Scientist: The starting design is a 66-residue minibinder against FabZ, the 3-hydroxyacyl-[acyl-carrier-protein] dehydratase of Polynucleobacter necessarius subsp. necessarius.

Target: MSTPIAIDINKILKLLPHRYPFLLVDRVLEISPRESITALKNVTMNEPFFQGHFPGFPMMPGVLIIEALAQTAALLTFSDERAEDAIYYFAGIDGARFKKPVLPGDQLIMTAKLERDRAGIYKFAVQATADGEIAAEANITCAVRTKGA

Starting design: DAEVARRAKYFRELVDMYFRQNGIDSEEKKQKVLQKGLEYFEAHKDEQIDVEEFPALVIRFYEEVQ

Co-folded model of the target and the binder:
Amino acid sequence: MSTPIAIDINKILKLLPHRYPFLLVDRVLEISPRESITALKNVTMNEPFFQGHFPGFPMMPGVLIIEALAQTAALLTFSDERAEDAIYYFAGIDGARFKKPVLPGDQLIMTAKLERDRAGIYKFAVQATADGEIAAEANITCAVRTKGA
Amino acid sequence: DAEVARRAKYFRELVDMYFRQNGIDSEEKKQKVLQKGLEYFEAHKDEQIDVEEFPALVIRFYEEVQ
């Protein structure tokens, strides 16, 4: 059985400005434009954040799980076309919960569902799972602005 | 309680990892730490507890059983 890939890493690099070590999405598995996206990150022992989080406890920081979810949401926002001058930034987080440790060897499955899109302000319901169990969830607000505006 | 059981499961994973990573070879101490974890989750079952708190709890409870 093959794993479906809707957007591969080469296209992700064109759609997102993030790079190592802050690019946290490896593949998009499924995307429904203006509706939802499912993406993945393979969490490996090679991640730089395990050096400090924490000695004796390699556990992916919850804030970086949220960042990965925000990058996933940005891919939904940019999947059709992206203005060359657009700046995407994180504007808010509500109701964040961290329910399962994300550890080296886990595959993080990330879902973002678009809840509202007005005037360059986007609100998403986001969730990450590992081994089929909810690891994190939140509502996030992202903003897109034109450079120089 | 399903939430207490879920928290205890993940706490056990972190306790096992901590003991292995630090070369702690005492099943007796491990069980005491796990029991302290279970008691803590029972006592706080109606409170929001995120897994980010668990490393600090493992260290605290390990210190308490020395």

How does it sit?

Colleague: Every structure and outcome here is a computed prediction, not a measurement. The binder lays its first and third helices against target loops. Its Leu14, Met17, Tyr18, Pro55, Val58 and Ile59 surround the target's Phe57. Binder Tyr10 and Val51 rest along target Lys99, Lys100 and Pro101, while salt bridges reach target Arg97 and Glu133.

Scientist: The first step is E52M. What does it do?

Colleague: Binder Glu52, in the third helix, touches target Phe98 and hydrogen-bonds to the backbone of Gly62. With methionine, the modelled interface is about the same, so the mutation is not kept. Met52 lies against target Met59, Gly62 and Phe98, and this nonpolar contact may offset the lost hydrogen bond.

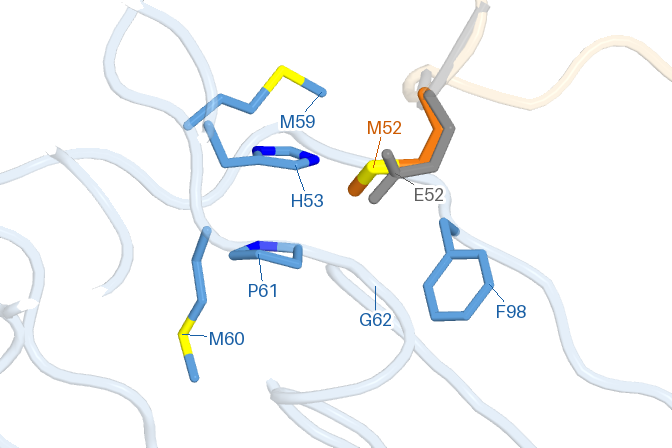
E52M near target Met59, Gly62 and Phe98, with the old side chain gray, the new one orange and target residues blue. Here and below, any dashes link polar atoms that lie close in one sampled model; the discussion ignores those that don't recur across predictions.

Scientist: What about L14K, in the first helix?

Colleague: Binder Leu14 touches target Phe57 and Pro101. The modelled interface deteriorates sharply, and no reliable pose emerges. The likely cause is a charge placed in a hydrophobic patch.

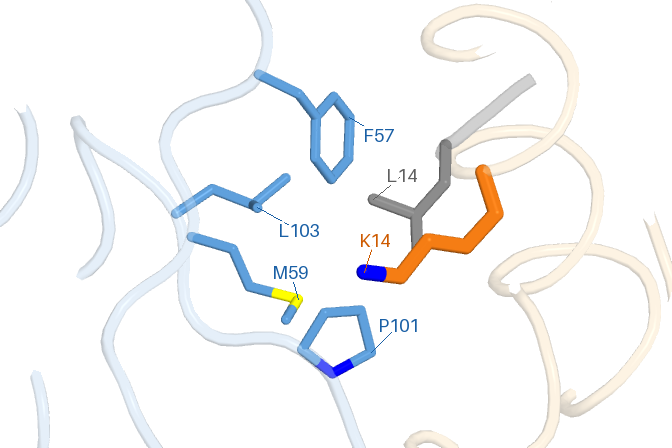
L14K beside target Phe57 and Pro101.

Scientist: And D50E, in the loop before the third helix?

Colleague: Binder Asp50 forms a salt bridge with target Arg97 and a hydrogen bond to the Phe98 backbone. The modelled interface holds steady, so aspartate stays. Glutamate makes both interactions too, suggesting that either length fits.

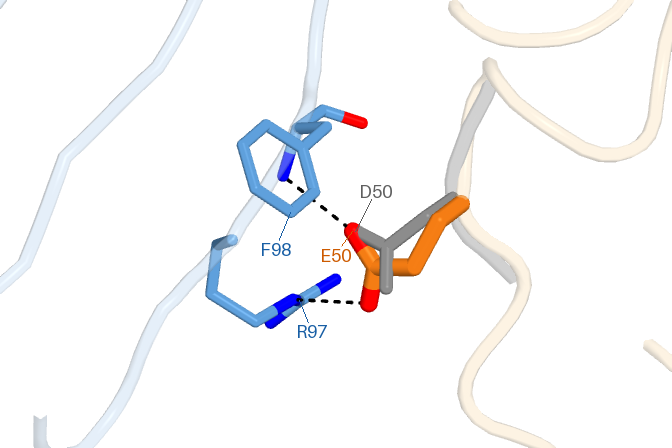
D50E with target Arg97 and Phe98.

Scientist: How does V58A fare?

Colleague: Binder Val58 meets target Phe57 from the third helix. There is little change in the modelled interface, and valine is retained. Alanine still reaches the ring, so a smaller nonpolar group appears sufficient.

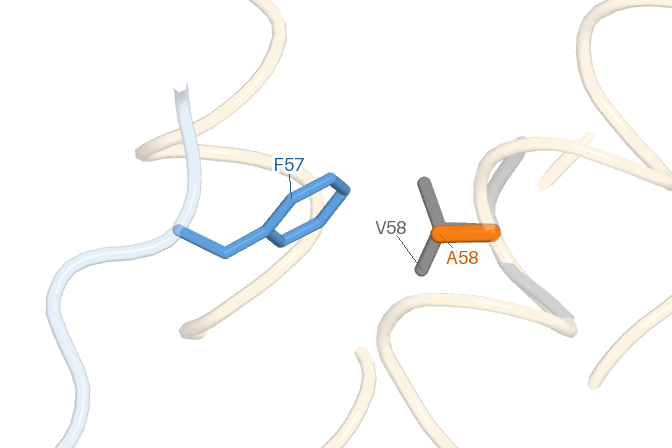
V58A next to target Phe57.

Scientist: What happens with K9Y?

Colleague: Binder Lys9, in the first helix, makes the salt bridge to target Glu133. The modelled interface stays level, and the mutation is dropped. Tyr9 finds no lasting contact, which suggests that the bridge contributes little.

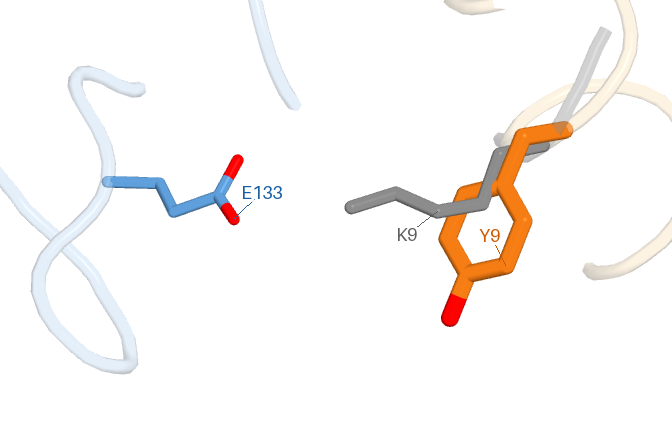
K9Y and target Glu133.

Scientist: And A5E, a turn earlier?

Colleague: Binder Ala5 has no consistent contact with the target. The modelled interface is essentially unchanged, leaving the starting design in place. Glutamate finds no partner either, probably because it is too far away.

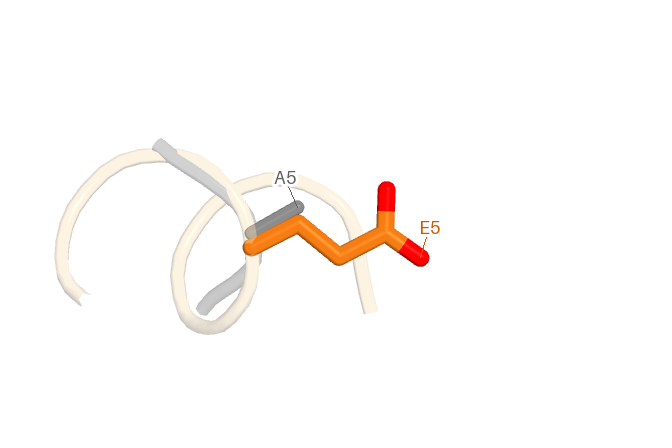
A5E, with no target residue near enough to draw.

Scientist: What does E13T do?

Colleague: Binder Glu13, in the first helix, only grazes target Leu103. The modelled interface improves, making this the best design so far. Thr13 also just brushes that leucine, though binder Met17 now settles against it. Removing a charge beside a nonpolar surface may help, but the contacts at position 13 do not explain the gain.

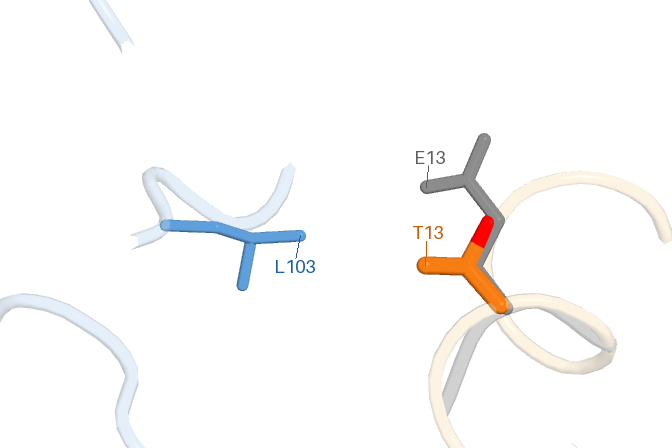
E13T near target Leu103.

Scientist: With Thr13 carried forward, what about K9R?

Colleague: Binder Lys9 still pairs with target Glu133. The modelled interface neither improves nor deteriorates, so lysine remains. Arginine forms the same bridge, again suggesting a tolerant position.

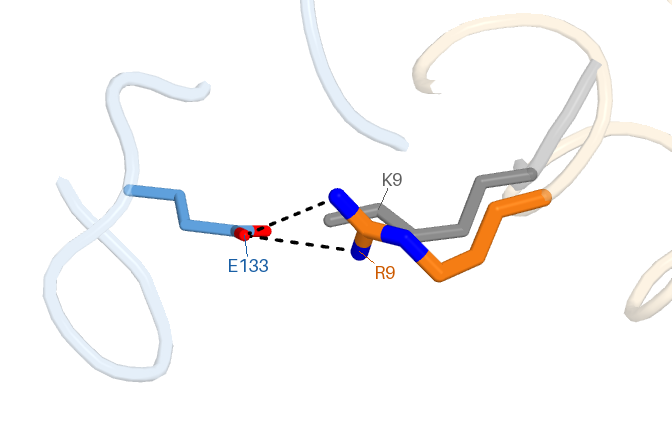
K9R with target Glu133.

Scientist: And Y10I, next door?

Colleague: Binder Tyr10 lies along target Lys99, Lys100 and Pro101 and hydrogen-bonds to Glu133. Here the modelled interface deteriorates. Isoleucine reaches only Pro101, and binder Lys9 loses its salt bridge too. Tyrosine's broad ring and hydroxyl seem to span a surface that a shorter, branched chain cannot.

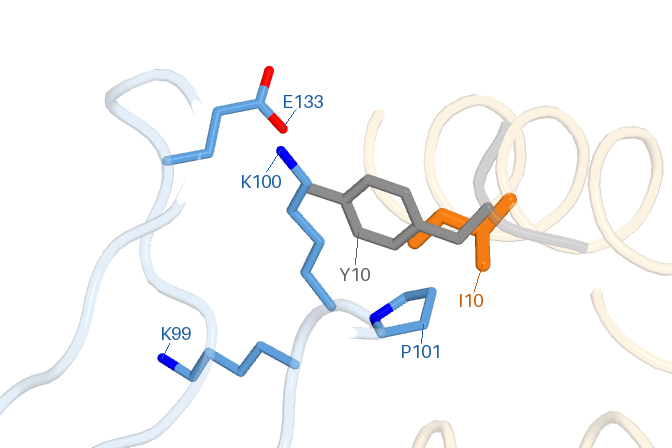
Y10I beside target Lys99, Lys100, Pro101 and Glu133.

Scientist: What comes of V58D?

Colleague: Binder Val58 belongs to the cluster around target Phe57. With aspartate the modelled interface deteriorates, and the binder cannot be placed with confidence. Since alanine is tolerated, the trouble is probably charge against the ring rather than the loss of valine.

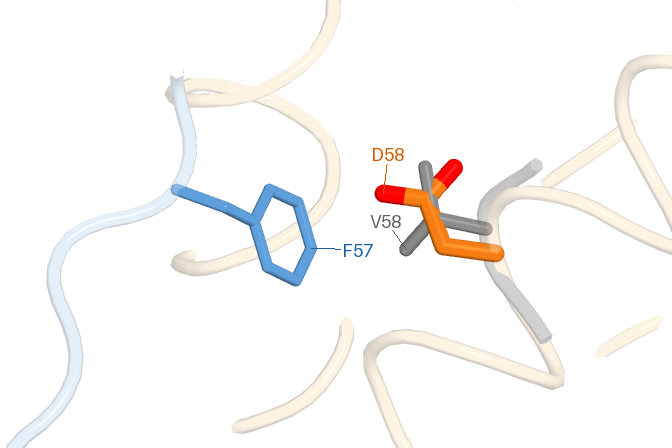
V58D next to target Phe57.

Scientist: How about P55M?

Colleague: Binder Pro55, in the third helix, nestles among target Phe54, Phe57 and Met59. The modelled interface deteriorates severely. There is no dependable pose to inspect, but a long methionine may not fit where the compact ring sits.

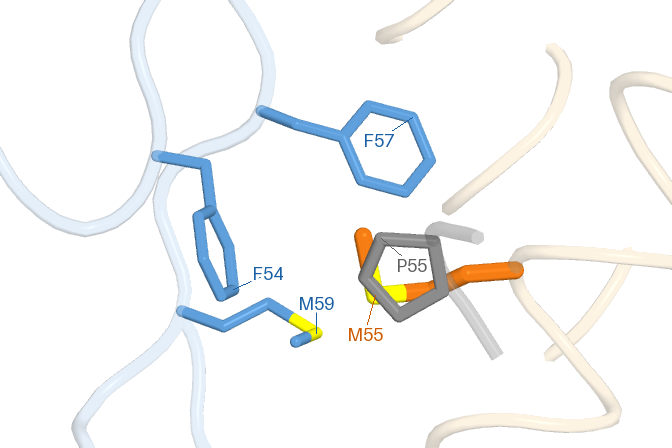
P55M among target Phe54, Phe57 and Met59.

Scientist: What does the E52Y step bring?

Colleague: In the best design so far, Glu52 hydrogen-bonds to target His53 and the Gly62 backbone. The modelled interface improves, and the mutation is kept. Tyr52 contacts target His53, Met59, Pro61, Gly62 and Phe98, with hydrogen bonds to the backbones of Met60 and Gly62. Binder Leu14 and Val51 also gain contact with target Met59, although binder Pro55 leaves target Phe54. Tyrosine plausibly combines what methionine and glutamate each offer, nonpolar surface and a polar tip.

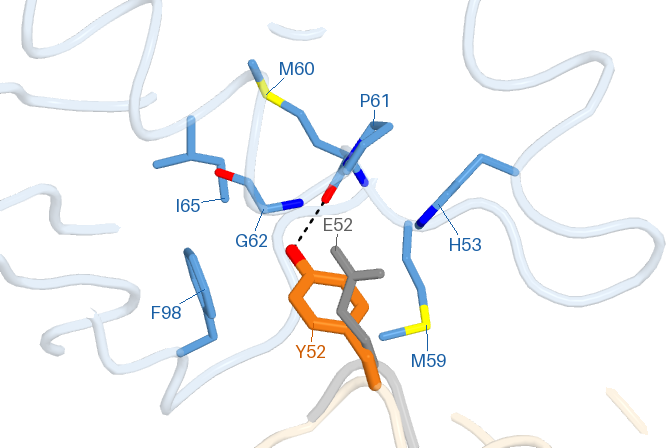
E52Y with target His53, Met59, Met60, Pro61, Gly62 and Phe98.

Scientist: Building on E13T+E52Y, what about V51L?

Colleague: Binder Val51 touches target Met59 and the stretch from Phe98 to Pro101, and its backbone hydrogen-bonds to that of Phe98. The mutation makes the modelled interface deteriorate. Leucine keeps target Lys99, Lys100 and Pro101 but loses Met59 and Phe98, hydrogen bond included, and binder Tyr10 loses some packing. The extra length may push the backbones apart.

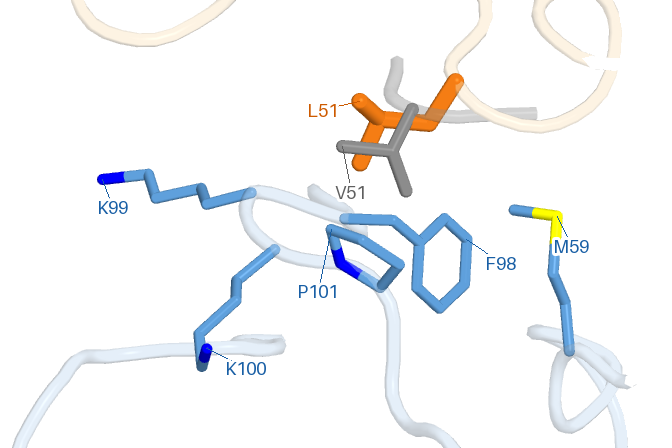
V51L beside target Met59 and Phe98 through Pro101.

Scientist: And M17R?

Colleague: Binder Met17, in the first helix, rests on target Pro58 and Leu103. A large deterioration of the modelled interface follows. Arginine scarcely reaches Pro58, binder Leu14 loses target Met59, and binder Arg7 comes close to target Arg97. Lost hydrophobic contact and repulsion between like charges could both contribute.

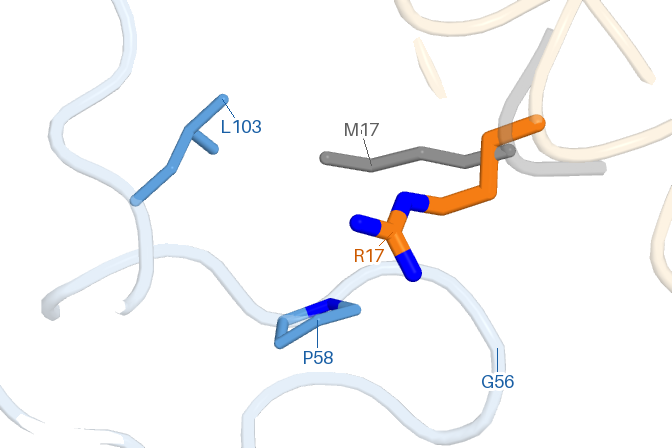
M17R near target Gly56, Pro58 and Leu103.

Scientist: What happens with Y52W?

Colleague: Binder Tyr52 sits among target His53, Met59, Pro61 and Phe98, bonded to the Met60 and Gly62 backbones. The modelled interface deteriorates greatly, leaving the pose uncertain. Tryptophan is bulkier and lacks the hydroxyl, so it probably cannot reproduce that fit.

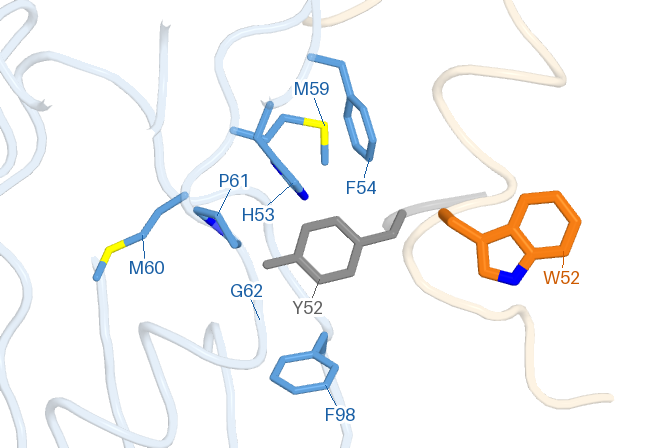
Y52W laid onto the earlier design's pose, with target His53, Met59, Met60, Gly62 and Phe98.

Scientist: How does Q48Y fare?

Colleague: Gln48, in the binder's loop, touches and hydrogen-bonds to target Arg97. With tyrosine the modelled interface improves, giving a new best design so far. Tyr48 lies against Arg97 and hydrogen-bonds to the target's Phe98 backbone. Aromatic rings pair well with arginine, and that pairing, with the backbone bond, may account for the gain.

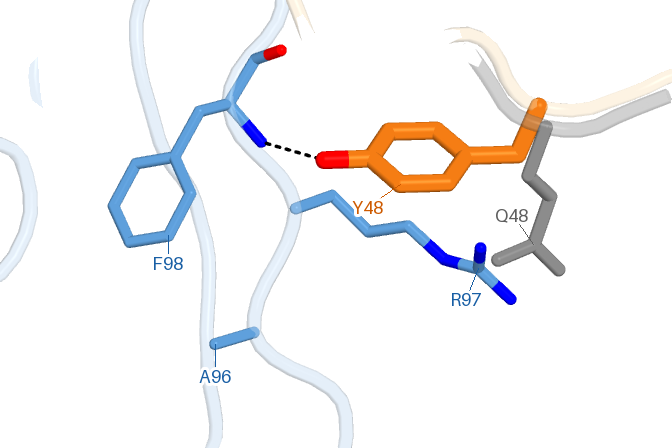
Q48Y with target Ala96, Arg97 and Phe98.

Scientist: And L14F?

Colleague: Binder Leu14 now touches target Phe57 and Met59. The modelled interface deteriorates, so leucine stays. Phenylalanine keeps both contacts and adds target Pro101, but binder Val58 loses target Phe57. The larger ring may gain its contact by disturbing its neighbours.

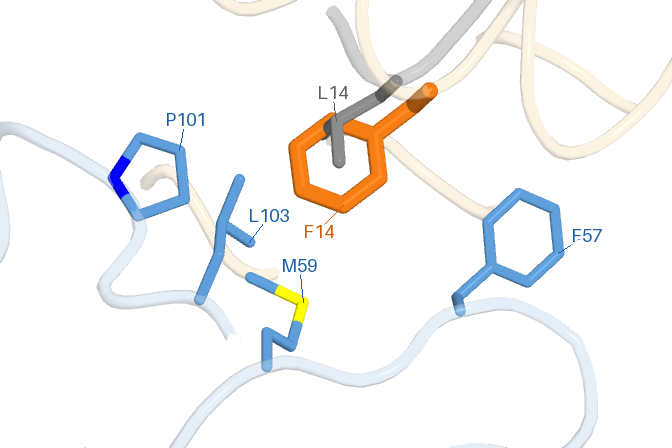
L14F beside target Phe57, Met59 and Pro101.

Scientist: Which design is best overall?

Colleague: It is E13T+Q48Y+E52Y, whose modelled interface is greatly improved over the start and is predicted with confidence.

Final design: DAEVARRAKYFRTLVDMYFRQNGIDSEEKKQKVLQKGLEYFEAHKDEYIDVYEFPALVIRFYEEVQ

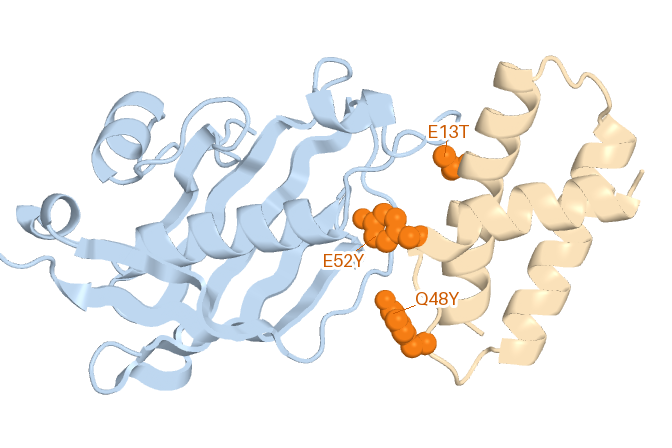
The final complex, with the target pale blue, the binder pale orange and the side chains that differ from the start as orange spheres.

Scientist: What does this target want from a binder?

Colleague: The predictions favor a closely fitted hydrophobic face around target Phe57, Pro58 and Met59. On the binder, that means leucine at 14, methionine at 17, proline at 55 and a small nonpolar residue at 58. Binder Tyr18 and Ile59 join that face, though no step tests them.

Along target Arg97 to Pro101, they favor binder Val51 with its backbone hydrogen bond, together with tyrosines at 10 and 48. Another tyrosine, at 52, reaches the target's backbone at Met60 and Gly62. All three tyrosines combine packing with hydrogen bonding. Threonine is preferred to glutamate at binder position 13, for unclear reasons, while 5, 9 and 50 tolerate the mutations tried.

The predictions argue against charge at binder positions 14, 17 and 58, against shortening Tyr10 to isoleucine, and against enlarging Leu14, Val51, Tyr52 or Pro55, where fit appears to matter more than added bulk.